# Shaping a minibinder against YybR

The surface that the binder covers on YybR, a putative bacterial helix-turn-helix transcriptional regulator, combines helices bearing charged side chains with neighbouring strands and a proline-rich loop. The binder, 75 residues long, meets it mainly with its first helix. All structures and outcomes here are computed, so every verdict on binding is a prediction drawn from a modelled interface.

Target sequence: MKKAELSTHDDIEITFDRGDVFSDKCPSREILRHVTGRWGMLVFVALQDGEAKRFSELRRTIKGVSEKMLAQTLQQLEGDGFVKRIVYPVVPPHVEYQLTPLGIEFGQRVMNLIGWLEDNLLDILDQRQTSA

Starting binder: QPLDQFTEDELEDYWAYLRKEYGVDDDDELSFEDFLAAVKKKVKKNKKGKSRESFARDVDEAFLDLYRARREARQ

The predicted pose of the binder on its target:
């Protein structure tokens, strides 16, 4: 396993071990938790076209998400650097959300995963019926 | 209608904006439903101008009242 080194501007050196996702101290696990949640993945899908979107538009697009859960998810993804919040100084405040360049890269992996799932869905459903 | 200056979508966006601006965390019970009720009540009490700016001030005050009440209840 090769260690990767992260450095911040004039700050304390931050390091992590690549492939150490089994450690409860692995920084990747917190990020993984945010992005692999049901709502996190769907936010990436909803923003994958690259357009900035309002909170209410995202809520309508992602069927079943509550206002609270969407707000929490967006805050987590913004804090992780995948989503940017764009505030326009008008009345009422006009706010939009958009994937950052890093978020677009991750979103492509999300779309690949969903694509695989969709391509294999009939086989998966057959396995579930045979196992019942 | 008590909400005729802003659509429900606009108020949902406003709630999400204010929630972030005040740093409302996951443990707070500051739901959109409670916010909407507080806005309706504030607008009824304040029969002043019907401009979007005046309504926005009522919305800000309604959110702030609710936020303060929730913080007091948690102490």
């Amino acid at each position: 396993m090769k260690k990767a080194e992260l450095s911040t501007h004039d700050d304390i050196e931050i390091t992590f071990d690549r492939g150490d996702v089994f450690s409860d101290k692995c920084p990747s696990r917190e990020i993984l938790r945010h992005v692999t949640g049901r709502w996190g993945m769907l936010v990436f899908v909803a923003l994958q076209d690259g357009e900035a979107k309002r909170f209410s538009e995202l809520r309508r697009t992602i069927k079943g998400v509550s206002e609270k859960m969407l707000a929490q998810t967006l805050q987590q993804l913004e804090g992780d650097g995948f989503v940017k919040r764009i505030v326009y100084p008008v009345v009422p405040p006009h706010v939009e959300y958009q994937l950052t360049p890093l978020g677009i890269e991750f979103g492509q992996r999300v779309m690949n995963l969903i694509g695989w799932l969709e391509d294999n869905l009939l086989d998966i459903l057959d396995q579930r019926q045979t196992s019942a | 209608q008590p909400l005729d200056q802003f659509t429900e979508d606009e108020l949902e966006d406003y709630w999400a904006y204010l929630r972030k601006e005040y740093g409302v965390d996951d443990d707070d019970e500051l739901s959109f439903e409670d916010f909407l009720a507080a806005v309706k009540k504030k607008v009824k009490k304040n029969k002043k101008g019907k401009s979007r700016e005046s309504f926005a001030r009522d919305v800000d005050e309604a959110f702030l009242d609710l936020y303060r009440a929730r913080r007091e209840a948690r102490q």

Each step makes several replacements in the template, meaning the best binder so far, and is judged against it. Replaced residues always belong to the binder.

## 1. Positions 19, 20 and 41

The first step combines Arg19Lys, Lys20Thr and Lys41Arg. In the first helix, Arg19 rests on target Ala71, while Lys20 forms a salt bridge with target Glu78 and lies against Arg85. Lys41 has no steady contact.

Predicted affinity decreases. Thr20 still touches target Arg85, but positions 19 and 41 engage nothing, so the salt bridge is probably given up without compensation.

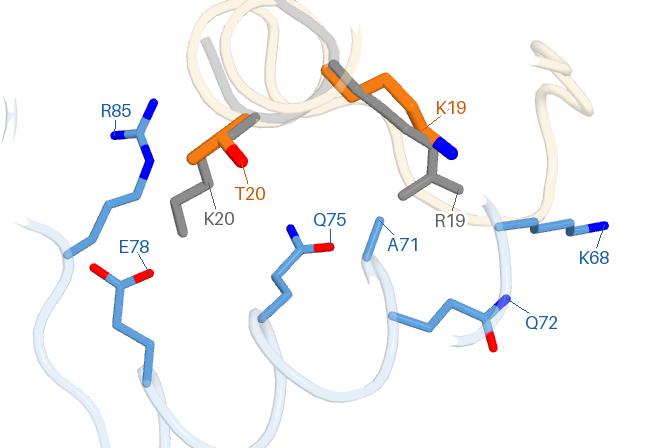
Lys20Thr and Arg19Lys near target Ala71, Glu78 and Arg85, with old side chains gray, new ones orange and target residues blue. Here and below, any dashes link polar atoms that lie close in one sampled model; the discussion ignores those that don't recur across predictions.

## 2. Positions 15, 19 and 26

Trp15Phe, Arg19Lys and Asp26Pro alter residues that respectively touch target Phe55, Glu67 and Ala71; Ala71 alone; and Lys68 and Gln72.

The modelled interface deteriorates sharply. Phe15 reaches only target Glu67, and Lys19 grazes it. Proline, lacking a backbone NH and a polar side chain, makes neither of the loop aspartate's hydrogen bonds. These losses plausibly add up.

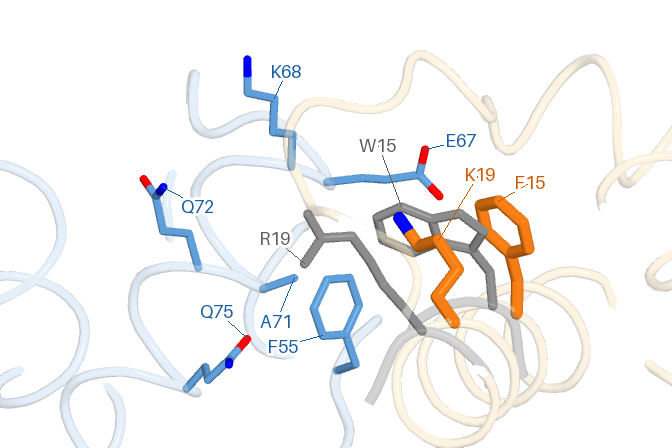
Trp15Phe and Arg19Lys beside target Phe55, Glu67 and Ala71.

## 3. Positions 12, 16, 21 and 72

Here the replacements are Glu12Leu, Ala16Glu, Glu21Val and Glu72Ala. Glu12 lies among target Phe55, Ser56, Arg59 and Glu67, attracted by the arginine but close to the like-charged glutamate. Ala16 touches target Phe55, Glu21 pairs with target Arg85, and Glu72 has no partner.

Predicted affinity increases, and this variant becomes the template. Leu12 keeps all four neighbours, and Glu16 adds a hydrogen bond to target Tyr97. Nonpolar packing without charge repulsion at position 12 may help outweigh the two lost salt bridges, although no replacement is isolated.

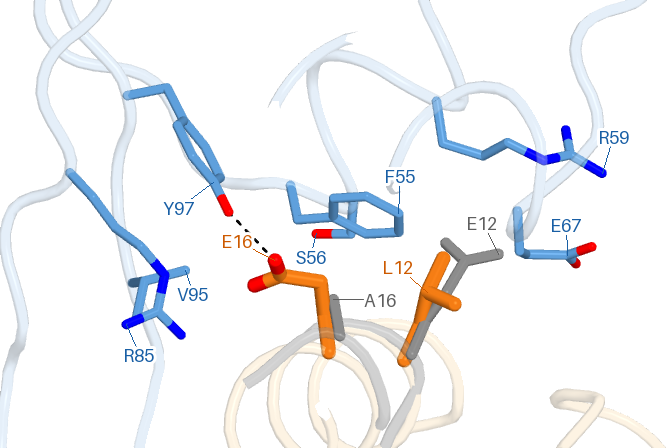
Glu12Leu and Ala16Glu among target Phe55, Arg59, Glu67 and Tyr97.

## 4. Positions 15, 16 and 19

Trp15Ala, Glu16Arg and Arg19His affect the middle of the first helix. Trp15 covers target Phe55 and Glu67, Glu16 contacts Phe55 and Tyr97, and Arg19 skims Ala71.

The variant is far inferior by the score and cannot be placed reliably on the target. Removing a large ring beside a charge reversal may leave this stretch poorly anchored.

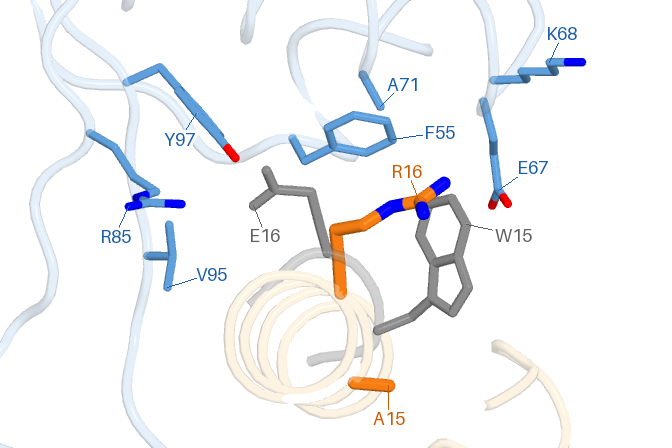
Glu16Arg and Trp15Ala with target Phe55, Glu67 and Tyr97.

## 5. Positions 15, 19 and 20

This step joins Trp15Phe, Arg19Lys and Lys20Thr. Trp15 and Arg19 sit as just described, while Lys20 pairs with target Glu78 but lies near the positive Arg85.

The modelled interface improves, and the variant is adopted as the template. Phe15 rests on target Glu67, Lys19 forms a salt bridge with it, and Thr20 hydrogen-bonds to target Arg85. Binder Glu16 exchanges its Tyr97 bond for contact with Glu67. All three replacements appeared in losing variants in steps 1 or 2, so their value seems to depend on their companions and the template.

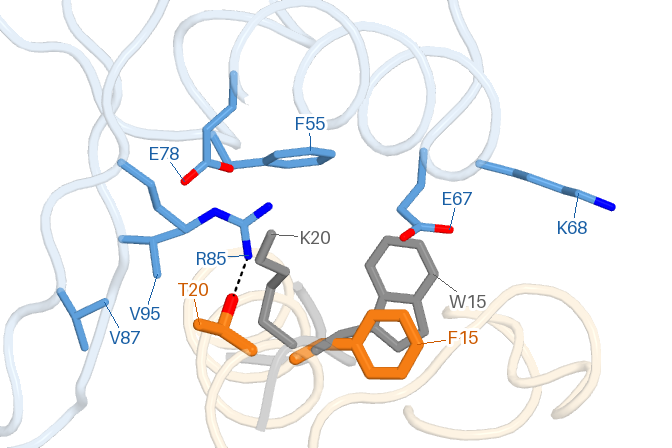
Lys20Thr and Trp15Phe near target Glu67, Glu78 and Arg85.

## 6. Positions 15, 16 and 52

Phe15Glu, Glu16Asn and Arg52Glu come next. Phe15 and Glu16 both touch target Glu67, with Glu16 also on Phe55. Arg52, in the third helix, brushes target Val91 and Pro92.

Predicted affinity decreases steeply. The binder shifts and loses contacts with target Pro92 and His94, although Asn16 bonds to Tyr97. Glu15 puts a negative charge beside target Glu67, a likely source of repulsion.

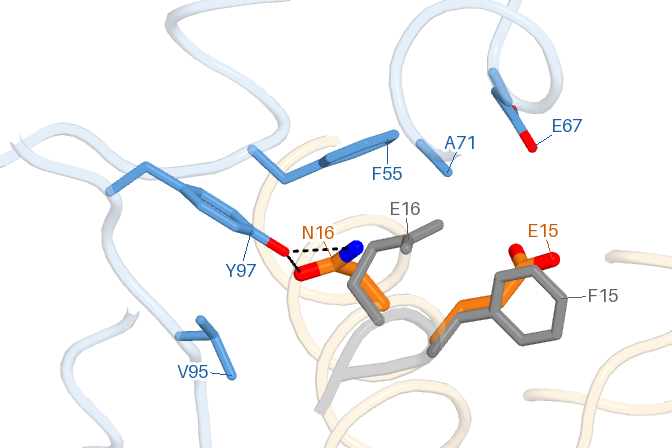
Glu16Asn and Phe15Glu facing target Phe55, Glu67 and Tyr97.

## 7. Positions 14, 16 and 52

Tyr14His accompanies Glu16Met and Arg52Pro. Tyr14 lies across target Pro92 and Pro93, Glu16 spans Phe55 and Glu67, and Arg52 skirts the proline-rich loop.

The combination is predicted to weaken binding greatly. His14 bonds to the backbone of target Pro93 but leaves Pro92, and binder positions 15 and 16 both lose Glu67. The new polar contacts apparently cannot offset the lost packing.

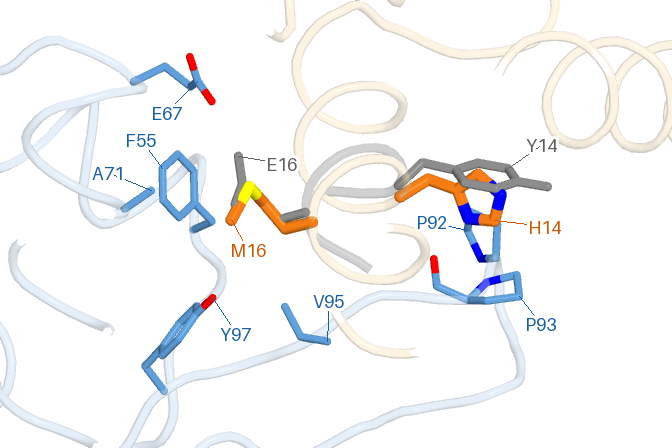
Glu16Met and Tyr14His with target Phe55, Glu67, Pro92 and Pro93.

## 8. Positions 12, 13 and 16

Leu12Lys, Asp13Glu and Glu16Trp change three residues around target Phe55. Leu12 and Glu16 touch it directly, while Asp13 forms a salt bridge with target Arg54 and hydrogen-bonds to both the side chain and backbone of Ser56.

The modelled interface deteriorates severely, leaving no dependable binding geometry. Lysine would approach the positive target Arg59, and the longer glutamate may misalign the Ser56 bonds.

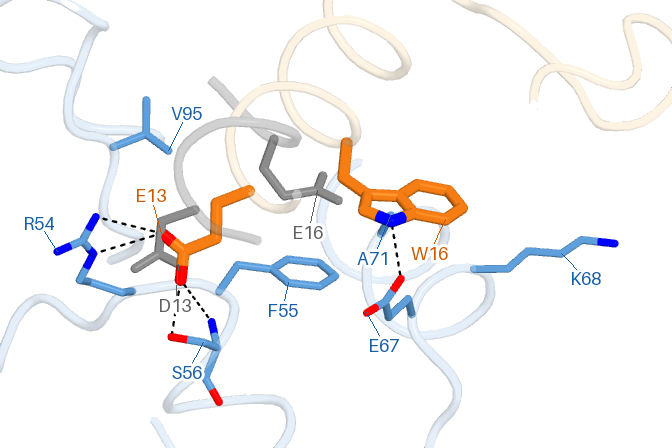
Asp13Glu and Glu16Trp near target Arg54, Phe55, Ser56 and Glu67.

## 9. Positions 42, 52 and 61

Of the residues changed by Lys42Ala, Arg52Pro and Glu61Asp, only Arg52 reaches the target, lightly, at Val91 and Pro92.

Predicted affinity is essentially unchanged, and the template stays. Pro52 still grazes target Val91. This tolerance suggests that the loss in step 7 arose at position 14 or 16.

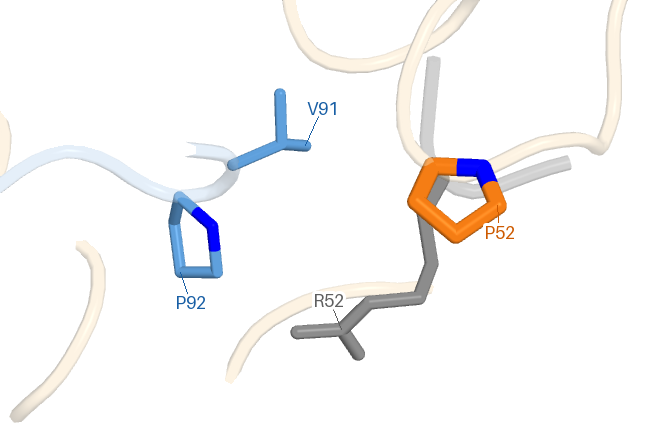
Arg52Pro beside target Val91 and Pro92.

## 10. Positions 14, 24 and 52

Tyr14His returns with Val24Ala and Arg52Glu. Tyr14 covers target Pro92 and Pro93, Arg52 is peripheral, and Val24 has no steady contact.

By the score, the variant is markedly inferior. His14 touches both prolines and bonds to the Pro93 backbone, yet binder Glu10, Asp13 and Phe15 lose target Pro92, His94 and Glu67, respectively. The same losses in step 7 hint that histidine subtly reseats the helix.

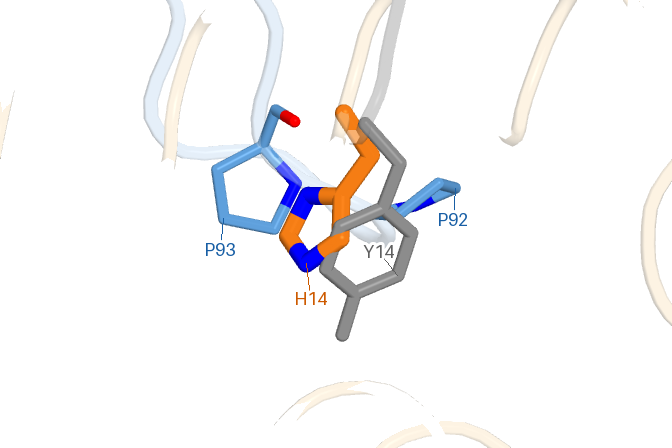
Tyr14His against target Pro92 and Pro93.

## 11. Positions 9, 12 and 15

Asp9Glu, Leu12Val and Phe15Gln run along one helical face. Asp9 pairs with target Arg60, Leu12 sits among Phe55, Ser56, Arg59 and Glu67, and Phe15 lies on Glu67.

Predicted affinity decreases substantially. Glu9 preserves the salt bridge, but the shorter Val12 misses target Arg59 and Glu67, and Gln15 scarcely reaches Glu67. Reduced packing is the likely cause.

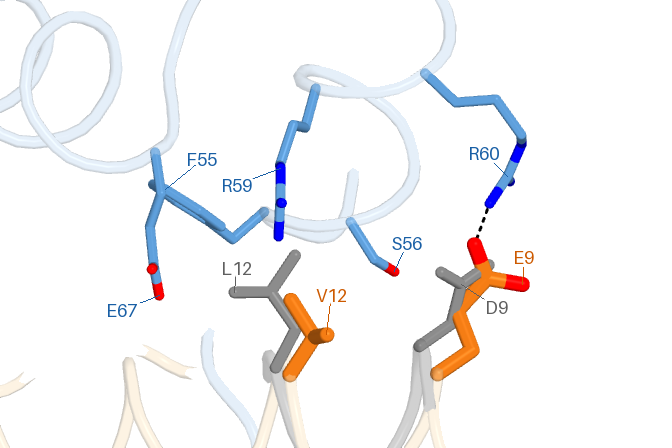
Leu12Val and Asp9Glu with target Phe55, Arg59, Arg60 and Glu67.

## 12. Positions 6, 12, 19 and 52

This step applies Phe6Leu, Leu12Gly, Lys19Arg and Arg52Gln. Phe6 and, more lightly, Arg52 touch target Pro92, Leu12 has its four neighbours, and Lys19 pairs with target Glu67.

These replacements are predicted to weaken binding drastically, and no credible complex emerges. Glycine removes the leucine's packing and tends to destabilize helices, making it the main suspect.

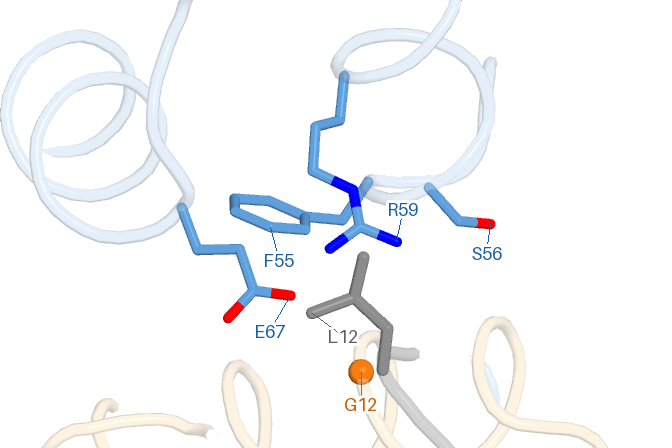
Leu12Gly amid target Phe55, Ser56, Arg59 and Glu67.

## 13. Positions 10, 13 and 17

Glu10Lys, Asp13Leu and Tyr17Phe face the target's loops and strands. Glu10 touches target Pro92, Asp13 bonds to Arg54 and Ser56, and Tyr17 nestles among Val87, Pro89, Pro93, His94 and Val95.

The variant proves far inferior by the score, with its placement uncertain. Leucine can reproduce none of the aspartate's polar bonds, which may suffice to explain this.

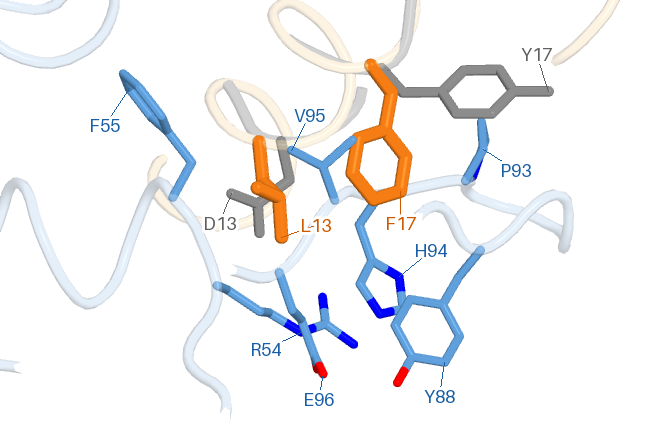
Tyr17Phe and Asp13Leu, overlaid on the template's pose, near target Arg54, Pro93, His94 and Val95.

## 14. Positions 9, 14, 16 and 26

Asp9Asn, Tyr14His, Glu16Asn and Asp26Asn are made together. The old residues contact, in order, target Ser56 and Arg60; Pro92 and Pro93; Phe55 and Glu67; and Gln72.

The modelled interface deteriorates. His14, Asn16 and Asn26 hydrogen-bond to target Pro93, Tyr97 and Gln75, respectively, but neutral Asn9 forfeits the Arg60 salt bridge. That loss probably contributes, along with lost packing on target Pro89 and His94.

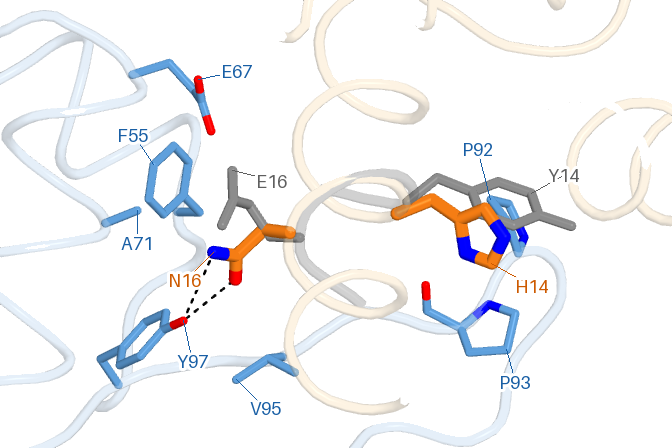
Glu16Asn and Tyr14His with target Phe55, Pro93 and Tyr97.

## 15. Positions 12, 16 and 52

Leu12Phe, Glu16Val and Arg52Met replace two residues touching target Phe55 and Glu67 and one skimming Val91 and Pro92.

Predicted affinity decreases strongly. All three new side chains keep their neighbours, so their own contacts do not explain the result. Binder Asp13 loses target His94 and Phe15 loses Glu67, perhaps because the bulkier Phe12 nudges the helix.

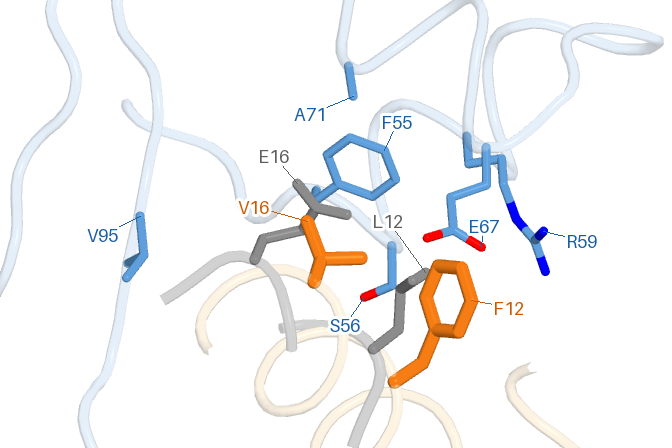
Leu12Phe and Glu16Val beside target Phe55, Arg59 and Glu67.

## 16. Positions 8, 12 and 16

Glu8Ser, Leu12Val and Glu16Arg follow. Glu8 has no target partner, Leu12 has four, and Glu16 lies on target Phe55 near the like-charged Glu67.

The modelled interface deteriorates considerably. Arg16 forms a salt bridge with target Glu67, but Val12 retains only Phe55. As in step 11, valine seems too short, and the new charge pair does not rescue the variant.

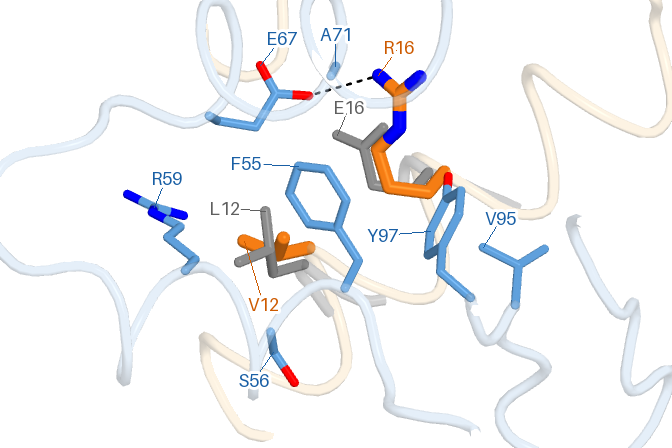
Glu16Arg and Leu12Val near target Phe55, Arg59 and Glu67.

## 17. Positions 14, 26 and 52

Tyr14Thr, Asp26Ser and Arg52Ile alter residues that respectively cover target Pro92 and Pro93, hydrogen-bond to Gln72, and brush Val91 and Pro92.

The variant is level with the template by the score and is not adopted. Thr14 bonds to the target Pro93 backbone, Ser26 grazes Gln75, and Ile52 meets Val91. Binder Phe6 and Tyr17 gain contacts, which may compensate. Position 14 thus appears not to require a ring.

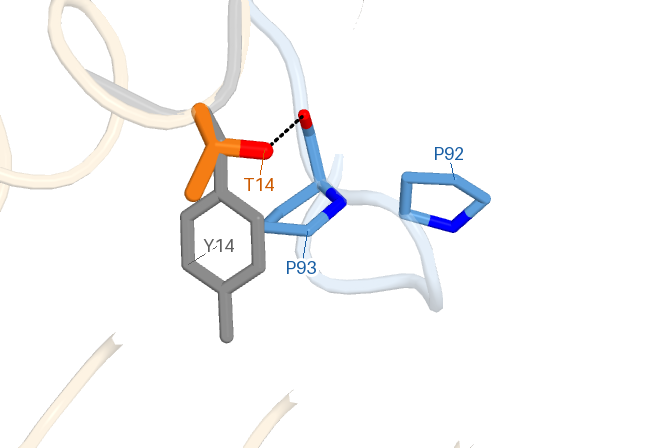
Tyr14Thr beside target Pro92 and Pro93.

## 18. Positions 6, 13, 15 and 26

Phe6Tyr, Asp13Lys, Phe15Leu and Asp26Ser change residues that engage, in order, target Pro92; Arg54, Ser56 and His94; Glu67; and Gln72.

The set is predicted to weaken binding profoundly, and the binder finds no trustworthy position. Lys13 would confront target Arg54 with a like charge, plausibly disrupting the aspartate's whole bonding site.

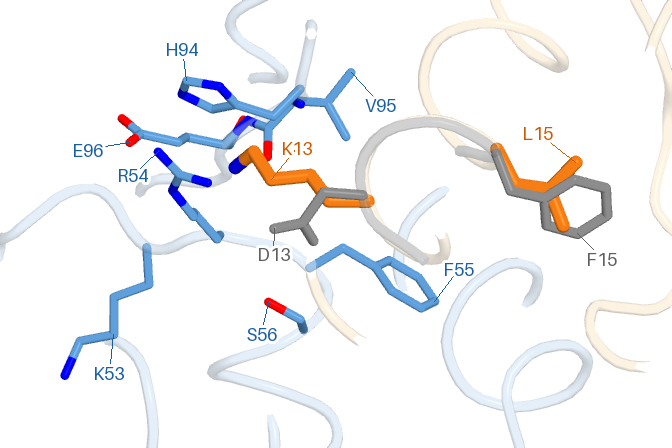
Asp13Lys and Phe15Leu, overlaid on the template's pose, near target Arg54, Phe55 and Ser56.

## The resulting design and what YybR favors

The best design is the template from step 5, which carries Glu12Leu, Trp15Phe, Ala16Glu, Arg19Lys, Lys20Thr, Glu21Val and Glu72Ala. It is superior to the starting binder by the score, and its interface is modelled with confidence.

Final binder: QPLDQFTEDELLDYFEYLKTVYGVDDDDELSFEDFLAAVKKKVKKNKKGKSRESFARDVDEAFLDLYRARRAARQ

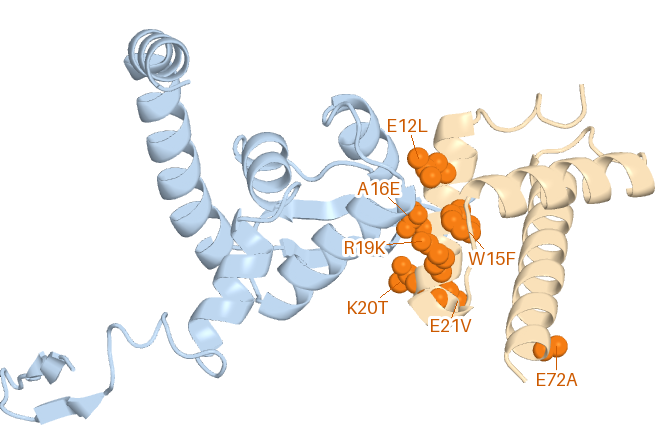
The whole final complex, with the target pale blue, the binder pale orange and side chains that differ from the start as orange spheres.

Because replacements always came in groups, preferences at single positions are inferences. The predictions favor a first helix anchored by Asp13, whose short acidic side chain bonds to target Arg54 and Ser56, and by a medium-sized nonpolar Leu12 between target Phe55, Arg59 and Glu67. They also favor an acid at binder position 9 for target Arg60, and Tyr17 against the target's strands and proline-rich loop. Further along, Phe15, Glu16 and Lys19 together suit target Glu67, while the small polar Thr20 suits target Arg85. Binder position 14 accepts tyrosine or threonine, and position 52 tolerates proline or isoleucine.

The predictions argue against replacing Asp13, since every variant that does so lacks a reliable pose, and against shrinking, enlarging or charging Leu12. Histidine at binder position 14, an acid at 15 and departures from Glu16 likewise occur only in inferior variants. On this surface, an added hydrogen bond or salt bridge seldom appears to repay lost packing along the helix.